The target was the outer-membrane lipoprotein carrier protein from Pseudomonadota.

Target sequence: MTMTLKTTLIAAAMLFAGAAHATALDQFKSFVAGTKSARGEFTQTQVRTSGKPGKTSSGTFVFSRPGKFIWTYQKPYEQLLQADGDTLYLYDKDLNQVTTRKLGGALGSSPAAILFGSNDLEKNFTLSEAGTHDGLEWLNATPKSKDTTFEQIGIGLKDGTPQAMELKDNFGQTVLLRFTSFQRNPALGAQAFKFDVPKGAEVVNQ

Starting minibinder sequence: MSEEERKKAEEELFKEALAFLMYRGEALKNPEKKQKAVERIEELVREHKKDELLSAALQDFTIYRIFFGR

Modelled complex:
Amino acid sequence: MTMTLKTTLIAAAMLFAGAAHATALDQFKSFVAGTKSARGEFTQTQVRTSGKPGKTSSGTFVFSRPGKFIWTYQKPYEQLLQADGDTLYLYDKDLNQVTTRKLGGALGSSPAAILFGSNDLEKNFTLSEAGTHDGLEWLNATPKSKDTTFEQIGIGLKDGTPQAMELKDNFGQTVLLRFTSFQRNPALGAQAFKFDVPKGAEVVNQ
Amino acid sequence: MSEEERKKAEEELFKEALAFLMYRGEALKNPEKKQKAVERIEELVREHKKDELLSAALQDFTIYRIFFGR
């Protein structure tokens, strides 16, 4: 009878969550299943251990899962991160420098894997519900690897779409990402993610 | 976390971010571009723009950790 009681409690909890509104995990799975590509705008703020916010960065993004994206920081400093499915490029305009790395190792248990990686996130993350706050349903992705620089990655969803991310690092800081616009499945050109090395840029392989 | 421990953790984050910014500059294969990166850091220090240097270093370090997994 003990197993029957535990099964009943689990089923009731799942039904209650589904009946009230979609859980963060349900919303995220639906998003991943229904969204091949997206584009939008973001802000990024580092929050210190004291709770004081650092400076806010902003920019744009476009991606096609898995492994293709352009993430552009426009303010206050211009930096571009672009992946073509095989190679991740970081372009620093002020230095005219491109840093490269093979994409497979770069995404693994990193925060970028949540939006841009493959659909089987449970390989690298333990996923859990984190409740409701700030009007969003939150999913926590905890890296399984011990050698990560982020301890926990939160994804805030509303109406099946990511609205925010909270990245807790090993220094007690939190990176806050807000998606200020988010268009699902835009039309993209065949070569939208091809990276052309800027003229005169120094290339550093990592 | 005590006040002392929090201050030490933030100092270590800043040191890591500056070390990463200097590593990127030193990793340039072109001596002219390497020298320009060093001169930019020196210019910011001379102009008493420490807060701008810290912001740039932290942004670079955070971006690298988010996307490159280090």

All structures and binding effects described here were computed with a model rather than measured.

The first round changed tyrosine 23 to lysine, and the prediction was better binding. On the binder's first helix, the tyrosine had only grazed target Gln206, and the lysine found no steady partner. Nearby, binder Arg24 gained a backbone hydrogen bond to target Gln97, while binder Lys29 stopped packing against target Glu202. The benefit may therefore have been indirect. This variant became the template, the best design so far and the basis for further changes.

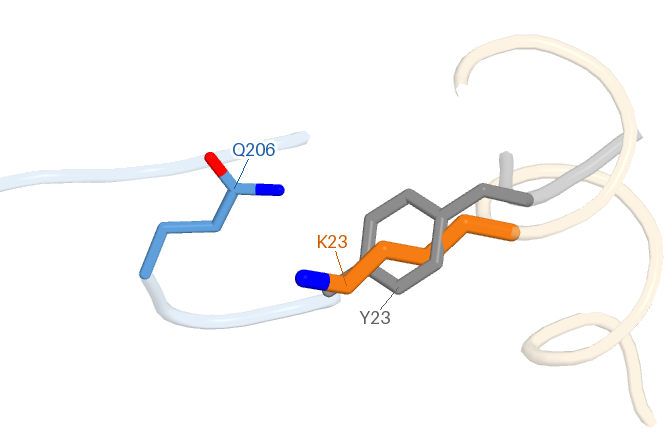
Tyrosine 23 to lysine near target Gln206, with the old side chain in gray, the new one in orange and the target residue in blue. Each close-up shows one of several predicted models, with close polar atoms joined by dashes; the text goes by what most predictions agree on, which may be fewer bonds.

The arginine 70 to tyrosine variant was predicted to be a worse binder than the template. At the binder's C-terminus, the arginine had lightly touched target Asp147, Thr148 and Thr149. The tyrosine lay against Thr149 and made a backbone hydrogen bond to it, but binder Glu12 and Arg65 lost their packing with target Phe171. A flexible cation may have suited the surroundings of Asp147 better than a ring, and Arg70 was kept.

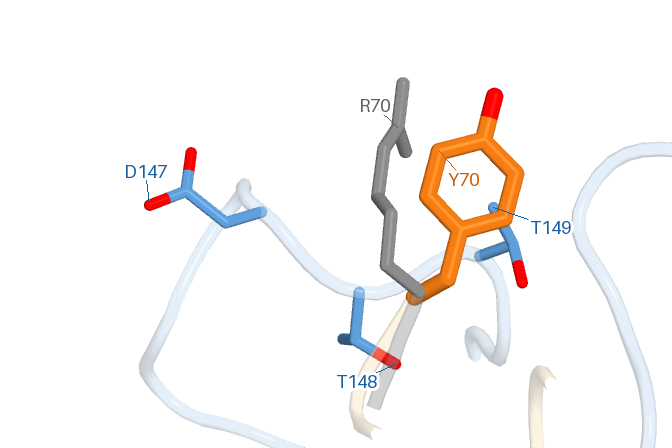
Arginine 70 to tyrosine, beside target Asp147, Thr148 and Thr149.

Modelling of leucine 58 to alanine placed it far above the template. The leucine, on the third helix, had made only glancing contact with target Gln46, Arg48 and Gln173, and the alanine had no stable contact. Elsewhere, binder Arg40 gained a salt bridge with target Asp92, binder Lys33 bonded to the backbone of target Asp94, and binder Ala9 met target Phe171. Removing bulk that contributed little may have let the helices settle more favorably. The change was carried forward.

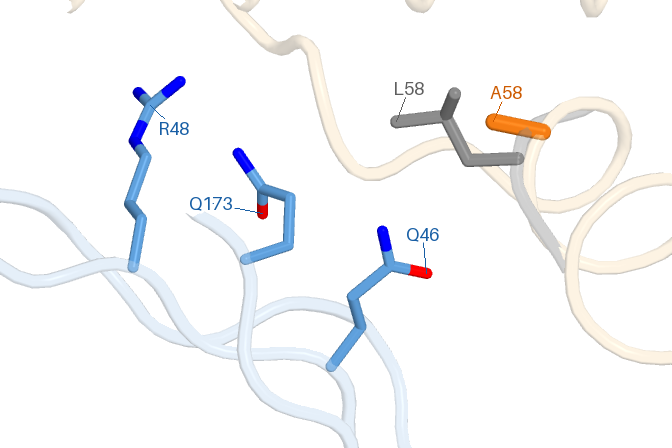
Leucine 58 to alanine, with target Gln46, Arg48 and Gln173.

For lysine 29 to arginine, the computed verdict was worse. In the loop after the first helix, the lysine had made a backbone hydrogen bond to target Glu202, whereas the arginine merely brushed target Asn96 and Gly200. The binder shifted, and its Leu28 came away from target Leu95 and Gln97. Conserving the charge was apparently not enough to preserve the seating of this loop, so Lys29 stayed.

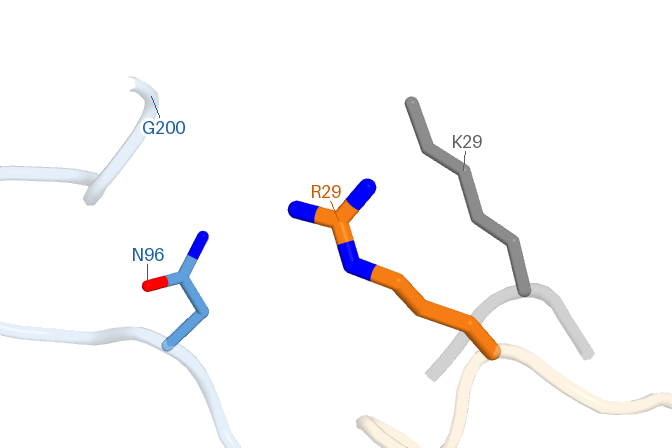
Lysine 29 to arginine near target Asn96 and Gly200, with the old binder laid onto the new pose.

With leucine 13 changed to histidine, the design was expected to bind less well than the template. The leucine had reached from the first helix to rest against target Phe171 and Gln173, and the histidine scarcely met either. The binder again shifted, loosening the hold of its Arg24 and Leu28 on target Gln97. The polar imidazole was probably a poorer match for the phenyl ring than an aliphatic side chain, and the leucine was retained.

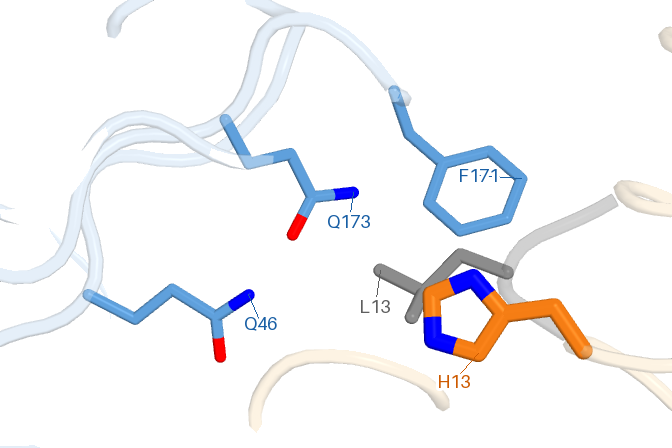
Leucine 13 to histidine, with target Gln46, Phe171 and Gln173.

The calculation put arginine 6 to lysine below the template. Early in the first helix, the arginine had just reached target Ser50, while the lysine packed against target Thr49. Farther away, contacts formed with target Arg48 and Asn96, but others with target Asp94, Leu95 and Gln97 were lost. The local contacts did not explain the decline. Arg6 remained.

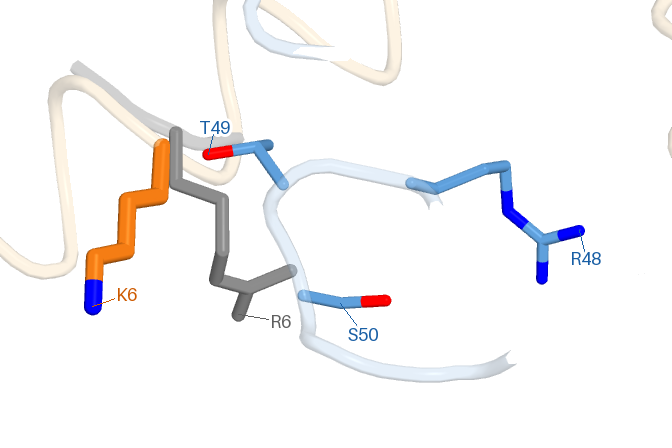
Arginine 6 to lysine, beside target Arg48, Thr49 and Ser50.

Leucine 54 to aspartate drew a prediction of better binding. From the loop before the third helix, the leucine had leaned on target Gln46, Val47 and Gly54; the aspartate only skirted target Lys52, Gly54 and Lys55. Binder Arg6 gained a hydrogen bond to the backbone of target Asn170, binder Phe20 met target Thr99, and binder Glu10 replaced Ala9 and Glu12 against target Phe171. A carboxylate plausibly suited the nearby lysines, even without a salt bridge. Asp54 entered the template.

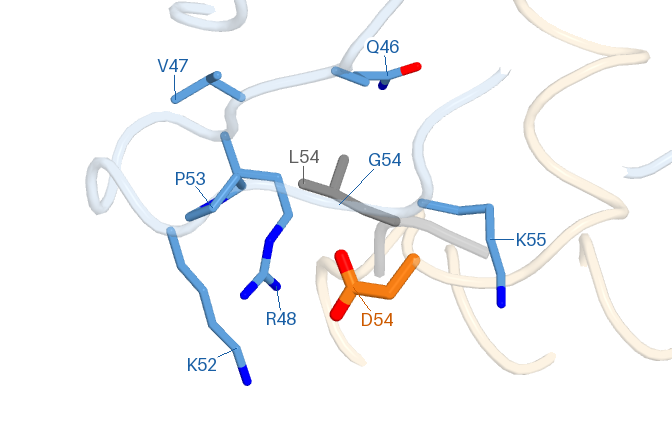
Leucine 54 to aspartate, with target Gln46, Val47, Arg48 and the loop from Lys52 to Lys55.

The glycine 69 to aspartate variant was modelled as about as good a binder as the template. Both residues, in the binder's tail, made only marginal contact with target Arg101, and the aspartate also grazed target Thr149. The new charge formed no salt bridge, and the one between binder Arg70 and target Asp147 disappeared. The template kept its glycine.

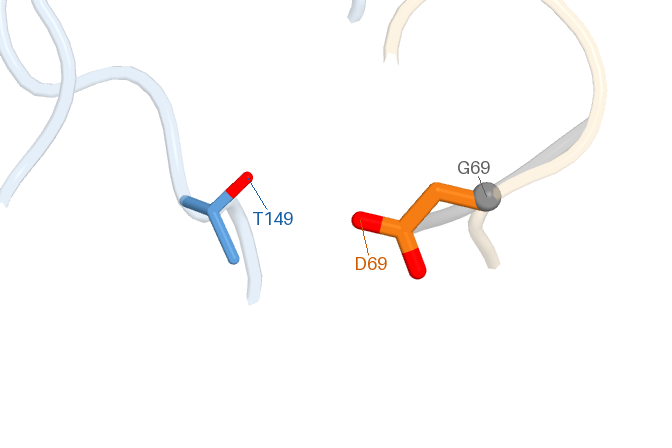
Glycine 69 to aspartate, near target Thr149.

Modelling ranked isoleucine 63 to histidine below the template. On the third helix, the isoleucine had nestled among target Tyr73, Gln79, Leu81 and Leu90. The histidine stayed against Tyr73 and hydrogen-bonded to target Gln44 and Gln79, but gave up both leucines. The new bonds probably could not repay the lost hydrophobic packing and the cost of taking a polar ring out of water. Ile63 was kept.

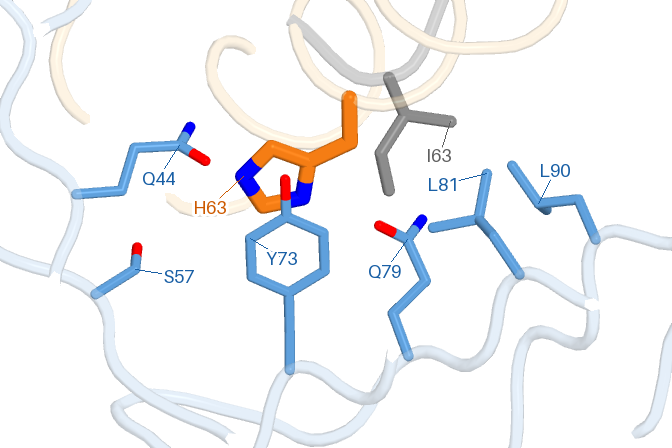
Isoleucine 63 to histidine, among target Gln44, Ser57, Tyr73, Gln79, Leu81 and Leu90.

For glutamate 10 to tryptophan, the prediction was no real difference. The glutamate, on the first helix, already lay against target Phe171, and the tryptophan extended that contact to target Gln173. Meanwhile, binder Arg65 traded a hydrogen bond with target Gln46 for one with target Thr149, and binder Arg70 lost its packing with target Asp147. Gains and losses may have cancelled, and the change was not adopted.

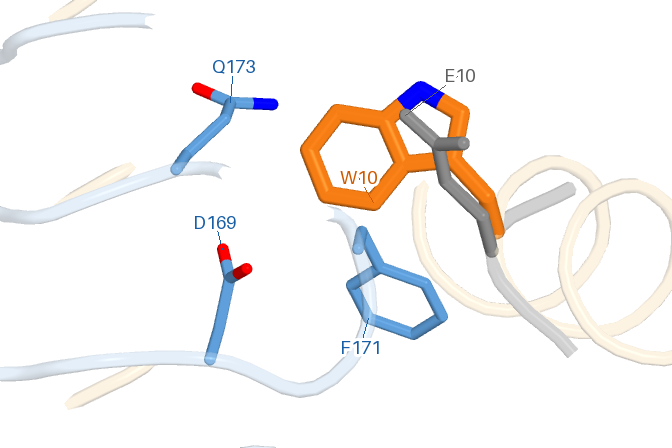
Glutamate 10 to tryptophan, with target Asp169, Phe171 and Gln173.

The lysine 29 to tyrosine variant was predicted to be a far worse binder than the template. The lysine had rested against target Glu202, but the variant could not be placed reliably on the target, so its contacts were unknown. Taken with the arginine result, this suggested that the loop depended on lysine's slender shape, perhaps together with its charge. Lys29 again stayed.

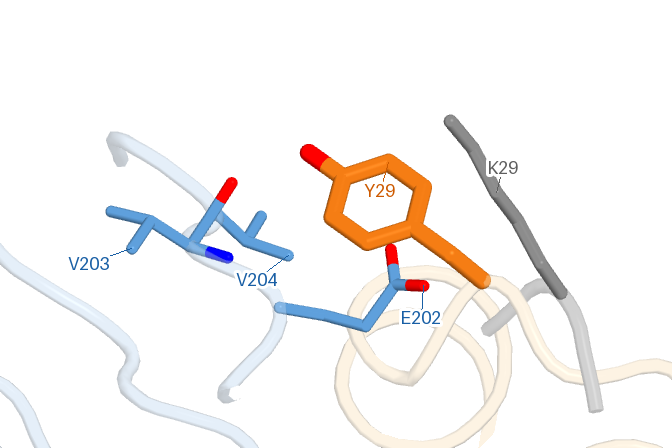
Lysine 29 to tyrosine near target Glu202, Val203 and Val204, with the variant laid onto the earlier design's pose.

The calculation placed glutamate 52 to alanine level with the template. In the loop before the third helix, each residue made only faint contact with target Arg48. Binder Asp51 gained packing with that arginine, while binder Arg40 lost a salt bridge to target Asp94. The glutamate's charge seemed to contribute little, and the template was left as it was.

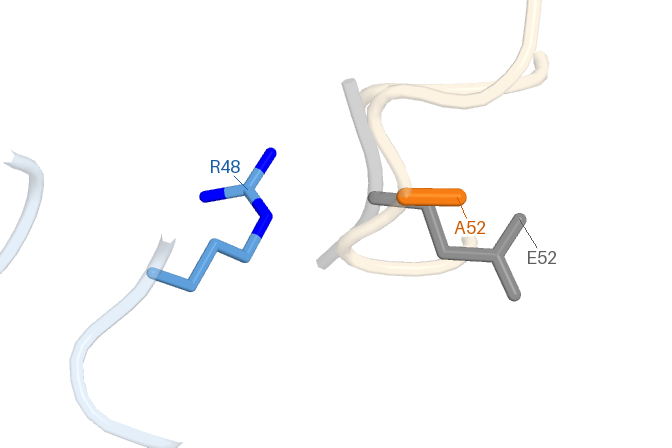
Glutamate 52 to alanine, beside target Arg48.

Alanine 27 to glycine received a computed verdict of about the same. At the end of the first helix, both residues lay at the fringe of target Gln97, Glu202 and Val204. Binder Phe20 and Lys23 gained contacts with target Gln206, while the third helix lost some packing. The methyl group appeared dispensable, but its removal brought no advantage and was not carried forward.

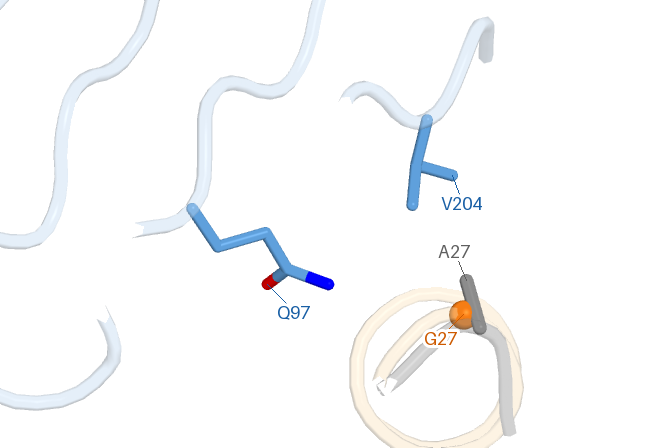
Alanine 27 to glycine, with target Gln97 and Val204.

The alanine 56 to proline variant was expected to bind about as well as the template. Either residue sat against target Pro76 and Tyr77, although hydrogen bonds from binder Arg6 and Asp51 were lost. Proline is often tolerated near the start of a helix, which may explain why the third helix accepted it here. Ala56 was retained.

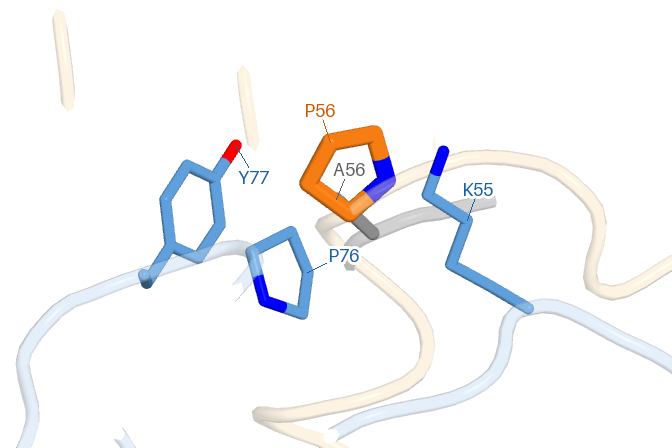
Alanine 56 to proline, with target Lys55, Pro76 and Tyr77.

Modelling put glutamate 52 to aspartate on a par with the template. Where the glutamate had hardly reached target Arg48, the aspartate formed salt bridges with both Arg48 and target Lys52. Ion pairs made by a mobile loop can cost as much in solvation and freedom as they return, a reading that also fitted the neutral result for alanine. Glu52 remained.

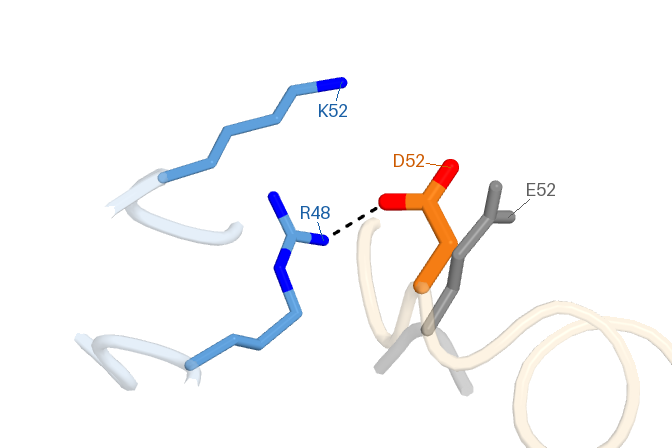
Glutamate 52 to aspartate, beside target Arg48 and Lys52.

For arginine 70 to tryptophan, the prediction was far worse binding. In this template, the terminal arginine had packed against target Asp147 and formed a salt bridge with it. The tryptophan offered only a backbone hydrogen bond to target Thr149, and binder Gln59 lost its bond to target Gln79. The missing bridge probably mattered, but tyrosine had also fared worse when there was no bridge to lose, suggesting that neutral, bulky rings fitted this polar loop poorly. The change was set aside.

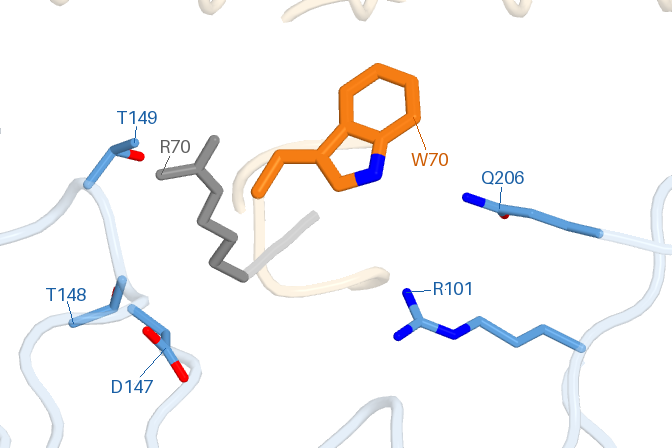
Arginine 70 to tryptophan, with target Arg101, Asp147, Thr148, Thr149 and Gln206.

The best design overall combined tyrosine 23 to lysine, leucine 58 to alanine and leucine 54 to aspartate. Its predicted binding was far better than that of the starting sequence, and its interface was modelled with confidence.

Final sequence: MSEEERKKAEEELFKEALAFLMKRGEALKNPEKKQKAVERIEELVREHKKDELDSAAAQDFTIYRIFFGR

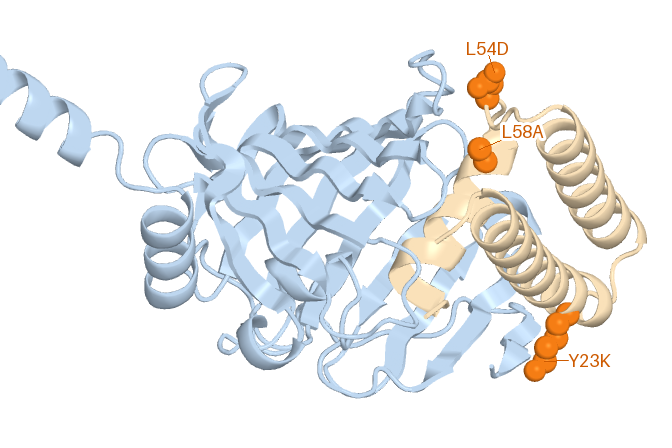
The whole final complex, with the target in pale blue, the binder in pale orange and the side chains that differ from the start as orange spheres.

The predictions favored a binder with a hydrophobic face on its third helix. Binder Ile63, Phe67 and Phe68 together covered target Phe69, Trp71, Tyr73, Leu81, Leu88 and Leu90, while binder Ile66 met target Phe150 and Leu167. Polar contacts bordered this patch: binder Gln59 and Thr62 made hydrogen bonds, binder Arg65 paired with target Asp169, and binder Arg24 and Arg40 paired with target Asp92. Of these positions only 63 was varied, so the roles of the others rested on the modelled structure alone.

Among the side chains compared, the predictions favored aliphatic residues at binder positions 13 and 63, lysine at 29, and arginine at 6 and 70. At the margins they preferred small or charged residues to large hydrophobic ones, with lysine at 23, aspartate at 54 and especially alanine at 58. Positions 10, 27, 52, 56 and 69 tolerated the changes tried without benefit. The choices to avoid, by these predictions, were histidine at the hydrophobic contacts, aromatic rings at 29 or 70, and swaps between lysine and arginine at 6 or 29.